The target was a bacterial GIY-YIG domain-containing protein.

Target sequence (residues unprefixed): MRDHNYFVYILASKSRTLYVGVTNNLERRIYEHKQKLIKGFTAKYRIDRLVHYEHTEGIEGAIAREKQIKGWLREKKVALIEMYNPTWEDLTPSELKQLTP

Starting antibody Fv (heavy H: and light L:, each numbered sequentially): VH: DVQLQESGPSLVKPSQTLSLTCSVTGDSVSSRFWSWIRKFPGNRLEYMGYVSLSGETNYNPSLKSRISITRDTSKNQYYLDLNSVTTEDTATYYCANAAGFYWGQGTLVTVSA VL: DIVLTQSPATLSVTPGNSVSLSCRASQSISIYFHWYQQKSHESPRLLIKYISRLASGIPSRFSGSGSGTDFTLSINSVETEDFGMYFCQQNEGGRLTFGGGTKLEIK

Backbone model:
């Protein structure tokens, strides 16, 4: 039986412009962002570096967490990122990195 | 680059307060979460707690009523106060960022009569 | 809290041989898992971050692997400067804990 997997994530551009999202398939969503298959803000500003993510099994909890983070001022989002990823690395899973150049 | 340096006494008597200072360079103390970590004789590491951007703290429950972590943004420093120490608090104390990627050099504090 | 259990507690090795150090977690960890090296009279040094990524300046003879609850640090062809303590660390959900350490010593 496949578990329910939901992810709340933060993307950053090279200049650290941030985007907060939620998905049930993190690897596919990151691939879509990196290939600019999602038109809009993230494609326009090249916001495709995965700088933070959180896993949960409950969709209502994931949506609530996404909304919570979206409502934060930038400095609080930065603090969350730097609590876990102080070097601002692209955390894209290894399998996905092999599929993208 | 971020650099951290501990300062404070190397000897504290039982029942007194252990007070340490961490000086931060290469980054602002107000821009990150900062922590204290200690290493006991016998090489066990214990995460003591952190202070957030807003000044909120999160302490290891084993220390909760005895520990205080504070900061001074004008001096770019943050502090550890550990009350009512015993010989069991003898350890090397490190300041670090909350994630544990940047560490100070450490300072040995001995608690003895 | 997530308990990290490192084994063995002490590992004696002749320089030039390869070793593996184990860290087992009481709960599953996503990617917020790191390895540190600490030599005598030094502060801990970040060695491997996010399970398998070498920290800056760390030689390629070090590698990390694992997922879920089981993690391994491998050292290919141990050198004399590698002796010391090795700690695993997790930061899942911000409740940071360390393993008990493995002492790597000369045989």
């Amino acid at each position: 039986m496949r578990d329910h997997n939901y992810f709340v994530y933060i993307l950053a551009s090279k200049s650290r412009t941030l985007y907060v999202g939620v998905t049930n398939n993190l690897e596919r969503r990151i691939y879509e962002h990196k290939q600019k298959l999602i038109k809009g803000f993230t494609a326009k500003y090249r916001i495709d570096r995965l700088v933070h993510y959180e896993h949960t099994e409950g969709i209502e909890g994931a949506i609530a967490r996404e909304k919570q983070i979206k409502g934060w001022l930038r400095e609080k989002k930065v603090a969350l990122i730097e609590m876990y990823n102080p070097t601002w690395e692209d955390l894209t899973p290894s399998e996905l990195k092999q599929l993208t150049p | 680059d971020v650099q951290l340096q501990e300062s404070g006494p190397s000897l504290v008597k039982p029942s007194q307060t252990l007070s340490l200072t961490c000086s931060v360079t290469g980054d602002s103390v107000s821009s990150r979460f900062w922590s204290w970590i200690r290493k006991f004789p016998g090489n066990r590491l214990e995460y003591m707690g952190y202070v957030s951007l807003s000044g909120e703290t999160n302490y290891n429950p084993s220390l909760k009523s005895r520990i205080s972590i504070t900061r001074d943004t004008s001096k770019n420093q943050y502090y550890l106060d550990l009350n009512s120490v015993t010989t069991e608090d003898t350890a090397t104390y490190y300041c670090a960022n909350a994630a544990g990627f940047y560490w100070g050099q450490g300072t040995l504090v001995t608690v003895s009569a | 809290d997530i308990v990290l259990t490192q084994s063995p507690a002490t590992l004696s090795v002749t320089p030039g041989n390869s070793v593996s150090l184990s860290c087992r977690a009481s709960q599953s960890i996503s990617i917020y898992f790191h390895w540190y090296q600490q030599k005598s009279h030094e502060s801990p040094r970040l060695l491997i971050k996010y399970i398998s990524r070498l920290a800056s300046g760390i030689p390629s003879r070090f590698s990390g692997s694992g997922s879920g609850t089981d993690f391994t640090l491998s050292i290919n062809s141990v050198e004399t400067e590698d002796f010391g303590m090795y700690f695993c660390q997790q930061n899942e959900g911000g409740r940071l804990t360390f393993g008990g350490g493995t002492k790597l010593e000369i045989k």

All structures and effects on binding were computed with a model rather than measured.

## Mutant 1: L:R53→S

L:R53, in CDR-L2, formed a salt bridge with E89 and a hydrogen bond to the D90 backbone, while lying near the like-charged K97. Serine was predicted to weaken binding greatly. No reliable pose emerged, but serine's short, neutral side chain probably could not replace the pairing with E89.

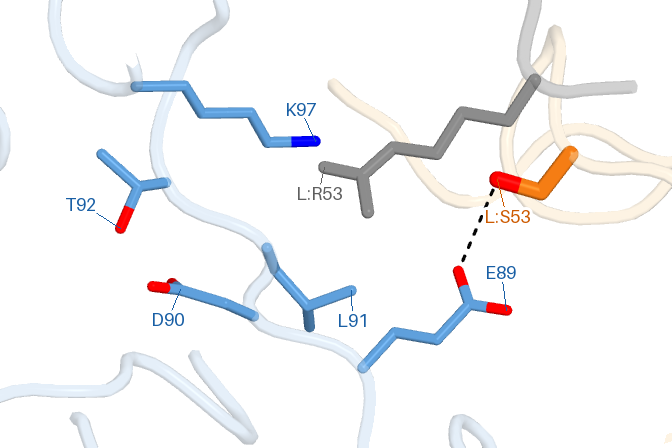
L:R53→S near E89, D90 and K97, with the old side chain gray, the new one orange and target residues blue. Throughout, dashed lines are the polar contacts of just the one model drawn; the text follows the consensus of the predictions, so the two can differ.

## Mutant 2: L:Y32→T

In CDR-L1, L:Y32 lay against Y84 and L91 and hydrogen-bonded to the Y53 backbone. The calculation strongly disfavored threonine. It could not place the antibody confidently, perhaps because threonine has a hydroxyl but lacks tyrosine's reach and broad ring.

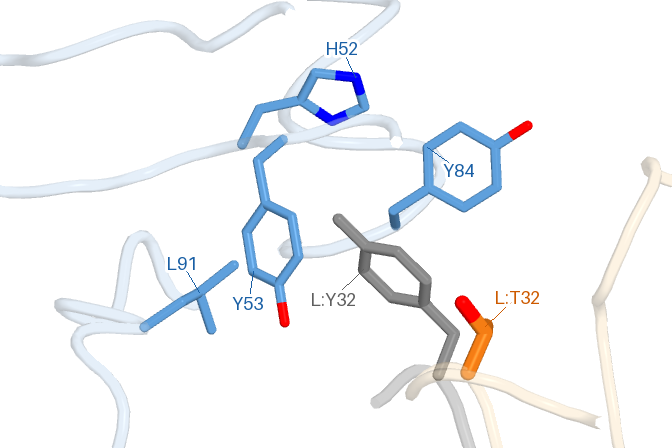
L:Y32→T overlaid on the parent pose, near Y53, Y84 and L91.

## Mutant 3: H:R32→E and L:R53→Y

H:R32, in CDR-H1, paired with E82, while L:R53 engaged E89 and D90. Together, these swaps were expected to hurt badly. The pose was uncertain, though glutamate would plausibly repel E82, and tyrosine offers E89 no countercharge.

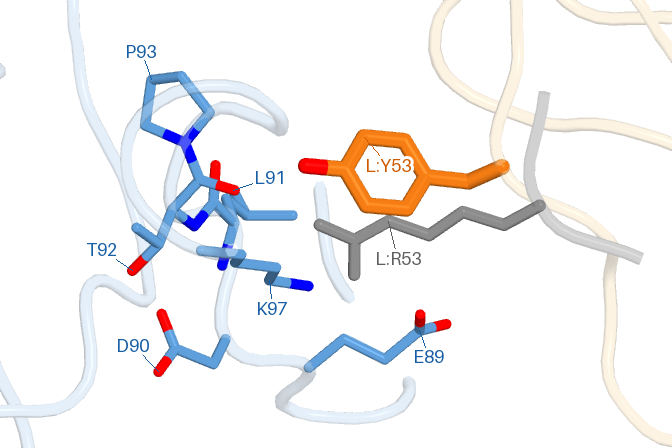
L:R53→Y overlaid on the parent pose, near E89, D90 and K97.

## Mutant 4: H:R32→Q and L:R53→N

The same arginines, partners of E82 and E89, became neutral amides. This mutant was expected to be a far weaker binder. No convincing complex formed, suggesting that hydrogen-bonding groups could not stand in for arginine at one or both sites.

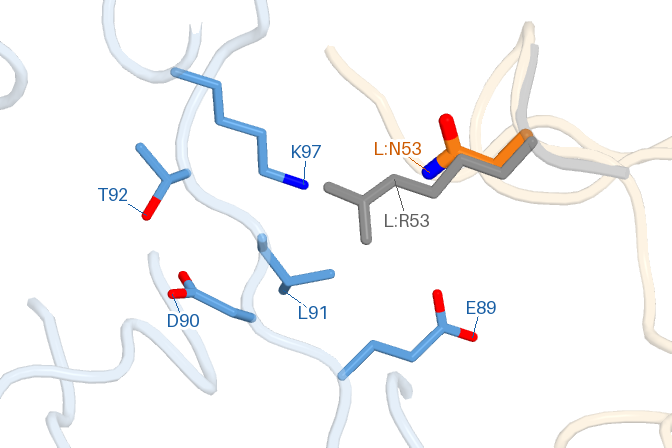
L:R53→N overlaid on the parent pose, beside E89 and D90.

## Mutant 5: L:N91→L and L:G93→N

In CDR-L3, L:N91 hydrogen-bonded to the M83 backbone and rested against Y84, which L:G93 only grazed. The pair was predicted to boost binding and entered the parent sequence.

L:L91 packed against Y84 and hydrogen-bonded to it through its own backbone, while L:N93 stayed peripheral. Elsewhere, L:Y32 gained a hydrogen bond to H52, and H:F101 reached T87. Leucine may suit the largely nonpolar M83/Y84 surface better than asparagine, but neither swap was tested alone.

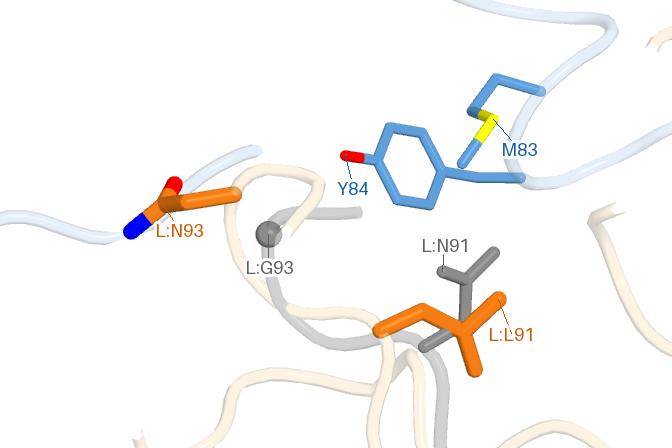
L:N91→L and L:G93→N beside M83 and Y84.

## Mutant 6: L:E92→K

L:E92, also in CDR-L3, had no lasting contact with the target. Lysine was favored by the calculation and carried forward.

It only brushed Y84, although L:L91 gained contact with M83, the L:N93 backbone bonded to Y84, and L:S30 eased off Y53. No new salt bridge explained the result. Reversing the charge may simply have suited an acidic target surface.

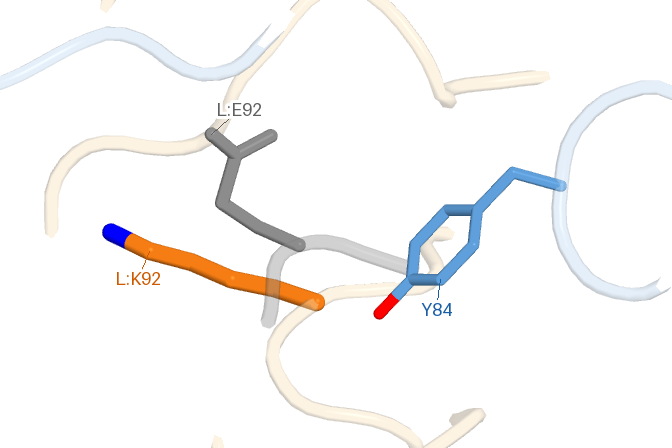
L:E92→K near Y84.

## Mutant 7: L:Y32→K and L:Y50→D

L:Y32 now contacted H52, Y53, Y84 and L91. L:Y50, in CDR-L2, hydrogen-bonded to N85 and the Y84 backbone and leaned on E89 and L91. Replacing both was predicted to diminish binding sharply. Without a dependable pose, the likely causes were lost aromatic packing and an added acid near E89.

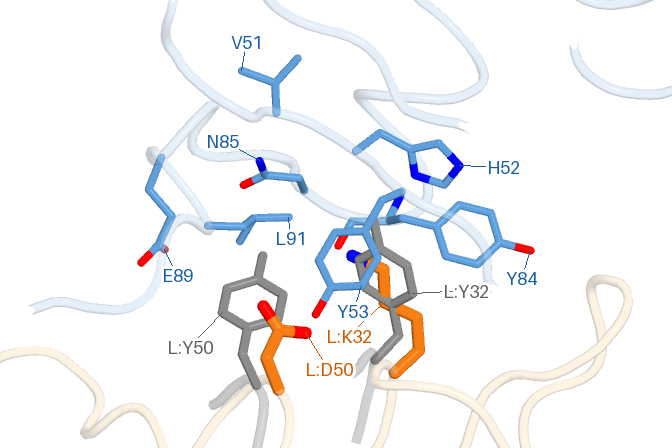
L:Y32→K and L:Y50→D overlaid on the parent pose, among H52, Y84, E89 and L91.

## Mutant 8: L:Y32→K and L:G94→R

Both original residues engaged Y84, L:Y32 through packing and L:G94 through a backbone hydrogen bond. The calculation heavily disfavored this combination and left its placement unresolved. Losing the tyrosine might have been enough, so arginine's own effect remained unknown.

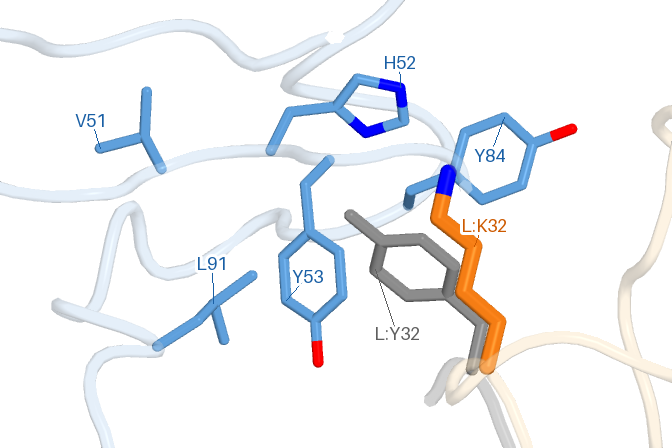
L:Y32→K overlaid on the parent pose, near H52, Y53, Y84 and L91.

## Mutant 9: L:Y50→I

This swap removed the tyrosine that bonded to N85 and the Y84 backbone and touched E89 and L91. Isoleucine was predicted to strengthen binding, and it joined the parent sequence.

The pose shifted, with L:I50 settling against L91 and E95. L:I29 reached L99, the L:I31 backbone bonded to Y53, and H:L53 met K76. Meanwhile, H:F33 and H:L53 left E82, and L:R53 lost a hydrogen bond to the L91 backbone. A smaller hydrophobic side chain may have let CDR-L1 sit closer, outweighing the lost contacts.

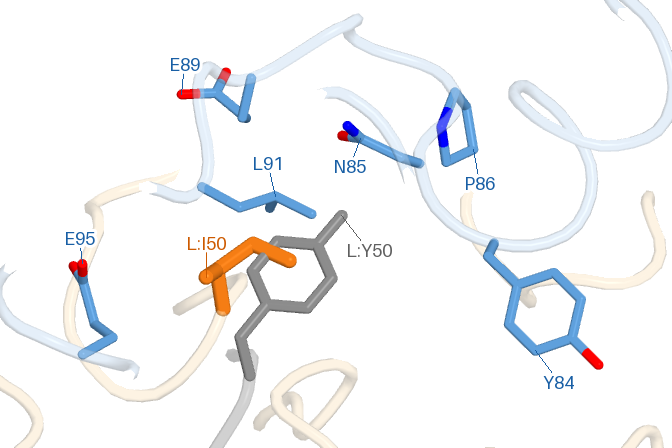
L:Y50→I among Y84, N85, L91 and E95.

## Mutant 10: L:I31→N

L:I31 nestled among Y53, L91, E95, L96 and L99, with its backbone bonded to Y53. Asparagine was expected to hurt severely. No trustworthy pose remained, probably because burying an amide in this mostly hydrophobic patch costs its interactions with water and returns little packing.

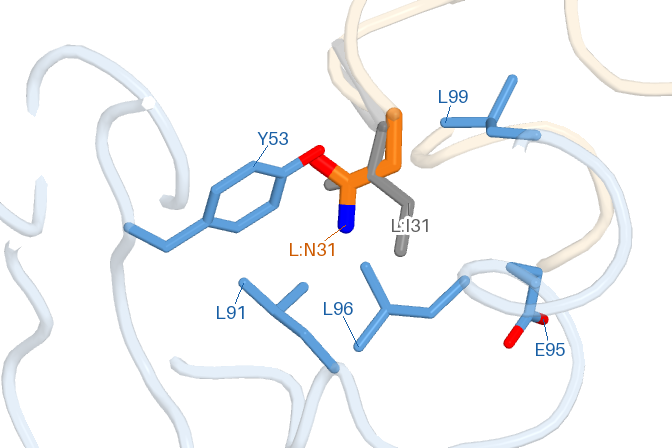
L:I31→N overlaid on the parent pose, among Y53, L91, L96 and L99.

## Mutant 11: L:Y32→F and L:R53→S

L:Y32 hydrogen-bonded to H52 and the Y53 backbone, and L:R53 now paired with E95 as well as E89. A much weaker binder was expected from these swaps, and the pose was unclear. Phenylalanine lacks tyrosine's hydroxyl, but L:R53→S had been strongly disfavored alone, so the hydroxyl's value was not isolated.

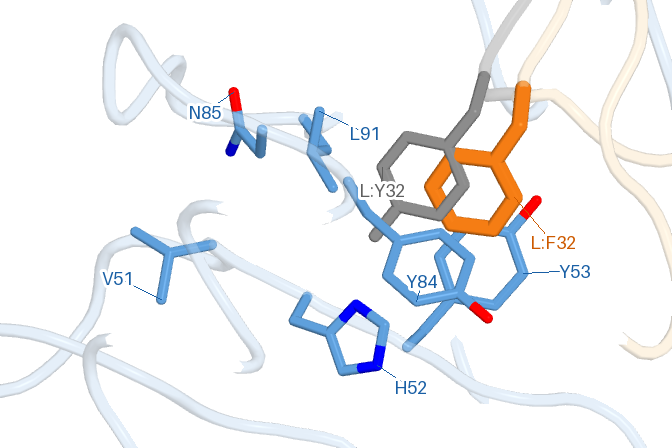
L:Y32→F overlaid on the parent pose, near H52, Y53 and Y84.

## Mutant 12: H:R32→K and L:K49→N

H:R32 paired with E82, while the framework residue L:K49 formed a salt bridge with E89 and a hydrogen bond to T87. Binding was predicted to weaken drastically, with no settled pose. Asparagine removed a charge beside E89, making it the likelier cause, though lysine may also have mimicked H:R32 poorly.

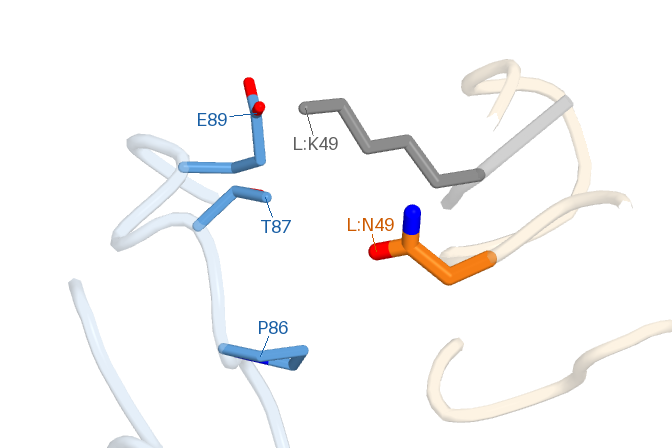
L:K49→N beside P86, T87 and E89.

## Mutant 13: L:S30→P

L:S30 made only glancing contact with Y53 and L99. Proline was strongly disfavored by the calculation, which found no reliable pose. Such faint contacts did not explain this; proline may instead have distorted the backbone that positioned L:I31 and L:Y32.

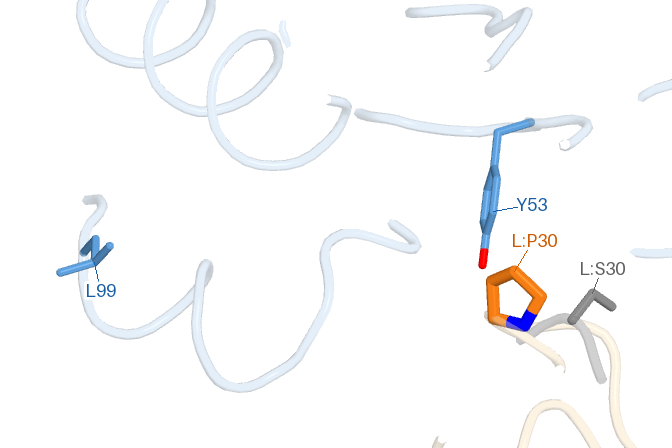
L:S30→P near Y53 and L99.

## Mutant 14: L:Y32→L

Leucine replaced the tyrosine that sat against H52, Y84 and L91. The swap was predicted to diminish binding greatly. The complex could not be modelled confidently, suggesting that hydrophobicity alone was insufficient here.

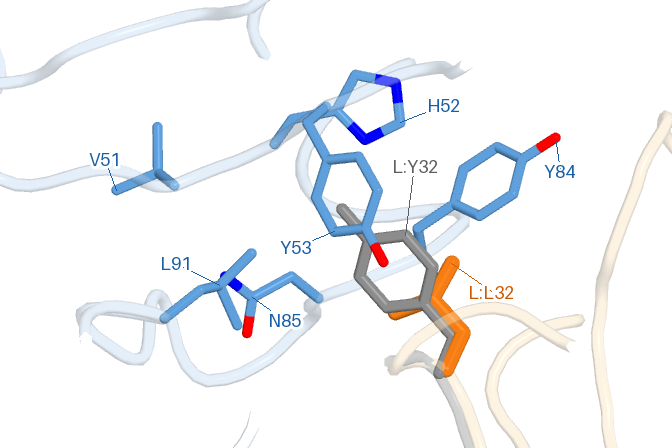
L:Y32→L overlaid on the parent pose, beside H52, Y84 and L91.

## Mutant 15: L:Y32→I

The same tyrosine, with its hydrogen bonds to H52 and Y53, became isoleucine. This was expected to hurt a great deal. The pose was again unresolved; like leucine, isoleucine supplies neither a flat ring nor a polar tip, which probably accounted for the loss.

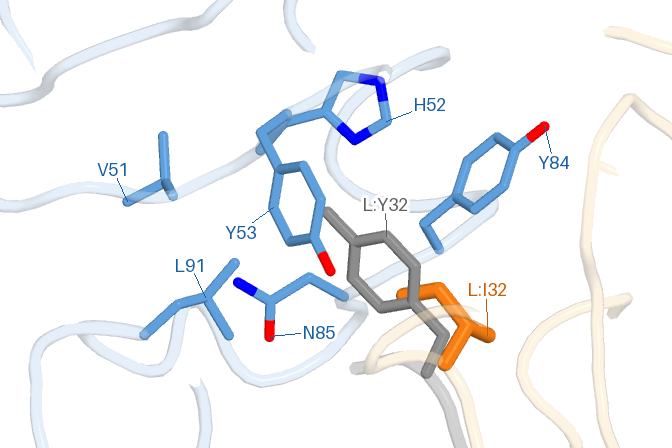
L:Y32→I overlaid on the parent pose, near H52, Y53, Y84 and L91.

## Mutant 16: H:Y50→S and L:S30→N

H:Y50, in CDR-H2, rested on M83, while L:S30 skimmed Y53 and L99. The mutant was expected to be a weaker binder than the parent sequence and was not kept.

H:S50 made no steady contact. L:N30 packed against Y53 and the L:N93 backbone bonded to Y84, but H:L53 lost K76, L:I29 lost L99, and L:I31 lost L96. Either reduced packing on M83 or a nudge to CDR-L1 could have been responsible.

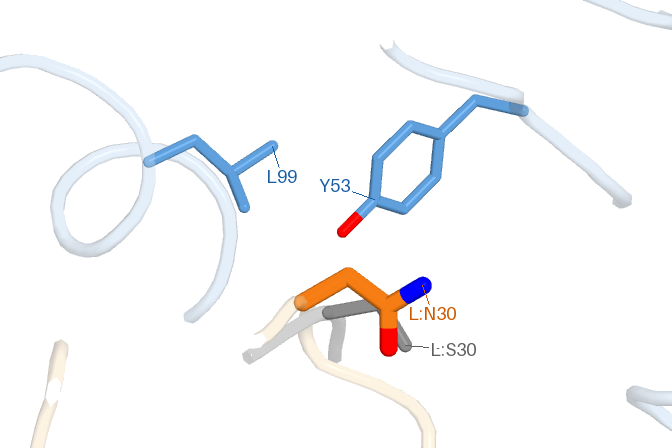
L:S30→N near Y53 and L99.

## The final design and what the target wanted

The best design was mutant 9, carrying L:Y50→I, L:N91→L, L:E92→K and L:G93→N. It was expected to be a far stronger binder than the starting Fv, with a confidently modelled interface.

Final sequence: VH: DVQLQESGPSLVKPSQTLSLTCSVTGDSVSSRFWSWIRKFPGNRLEYMGYVSLSGETNYNPSLKSRISITRDTSKNQYYLDLNSVTTEDTATYYCANAAGFYWGQGTLVTVSA VL: DIVLTQSPATLSVTPGNSVSLSCRASQSISIYFHWYQQKSHESPRLLIKIISRLASGIPSRFSGSGSGTDFTLSINSVETEDFGMYFCQQLKNGRLTFGGGTKLEIK

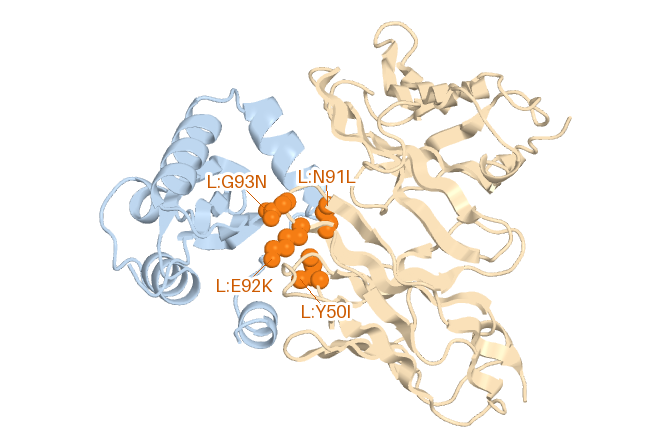
The final complex, with the target pale blue, the antibody pale orange and side chains that differ from the start as orange spheres.

The predictions favored hydrophobic packing bordered by positive charge. L:I31 and the compact L:I50 covered the patch around L91, while tyrosine at L:32 combined ring packing with hydrogen bonds to the H52/Y53 strand. Nonpolar or aromatic side chains met M83 and Y84, through H:F33, H:Y50 and L:L91. Around these, H:R32, L:K49 and L:R53 matched the acidic E82, E89 and E95, and lysine was preferred to glutamate at L:92.

The predictions argued most clearly against replacing L:Y32, putting a polar residue at L:31, removing the long cation at L:53 or introducing proline at L:30. Changes to H:R32, H:Y50, L:K49 and L:G94, and an acid at L:50, were also disfavored, though only alongside other swaps.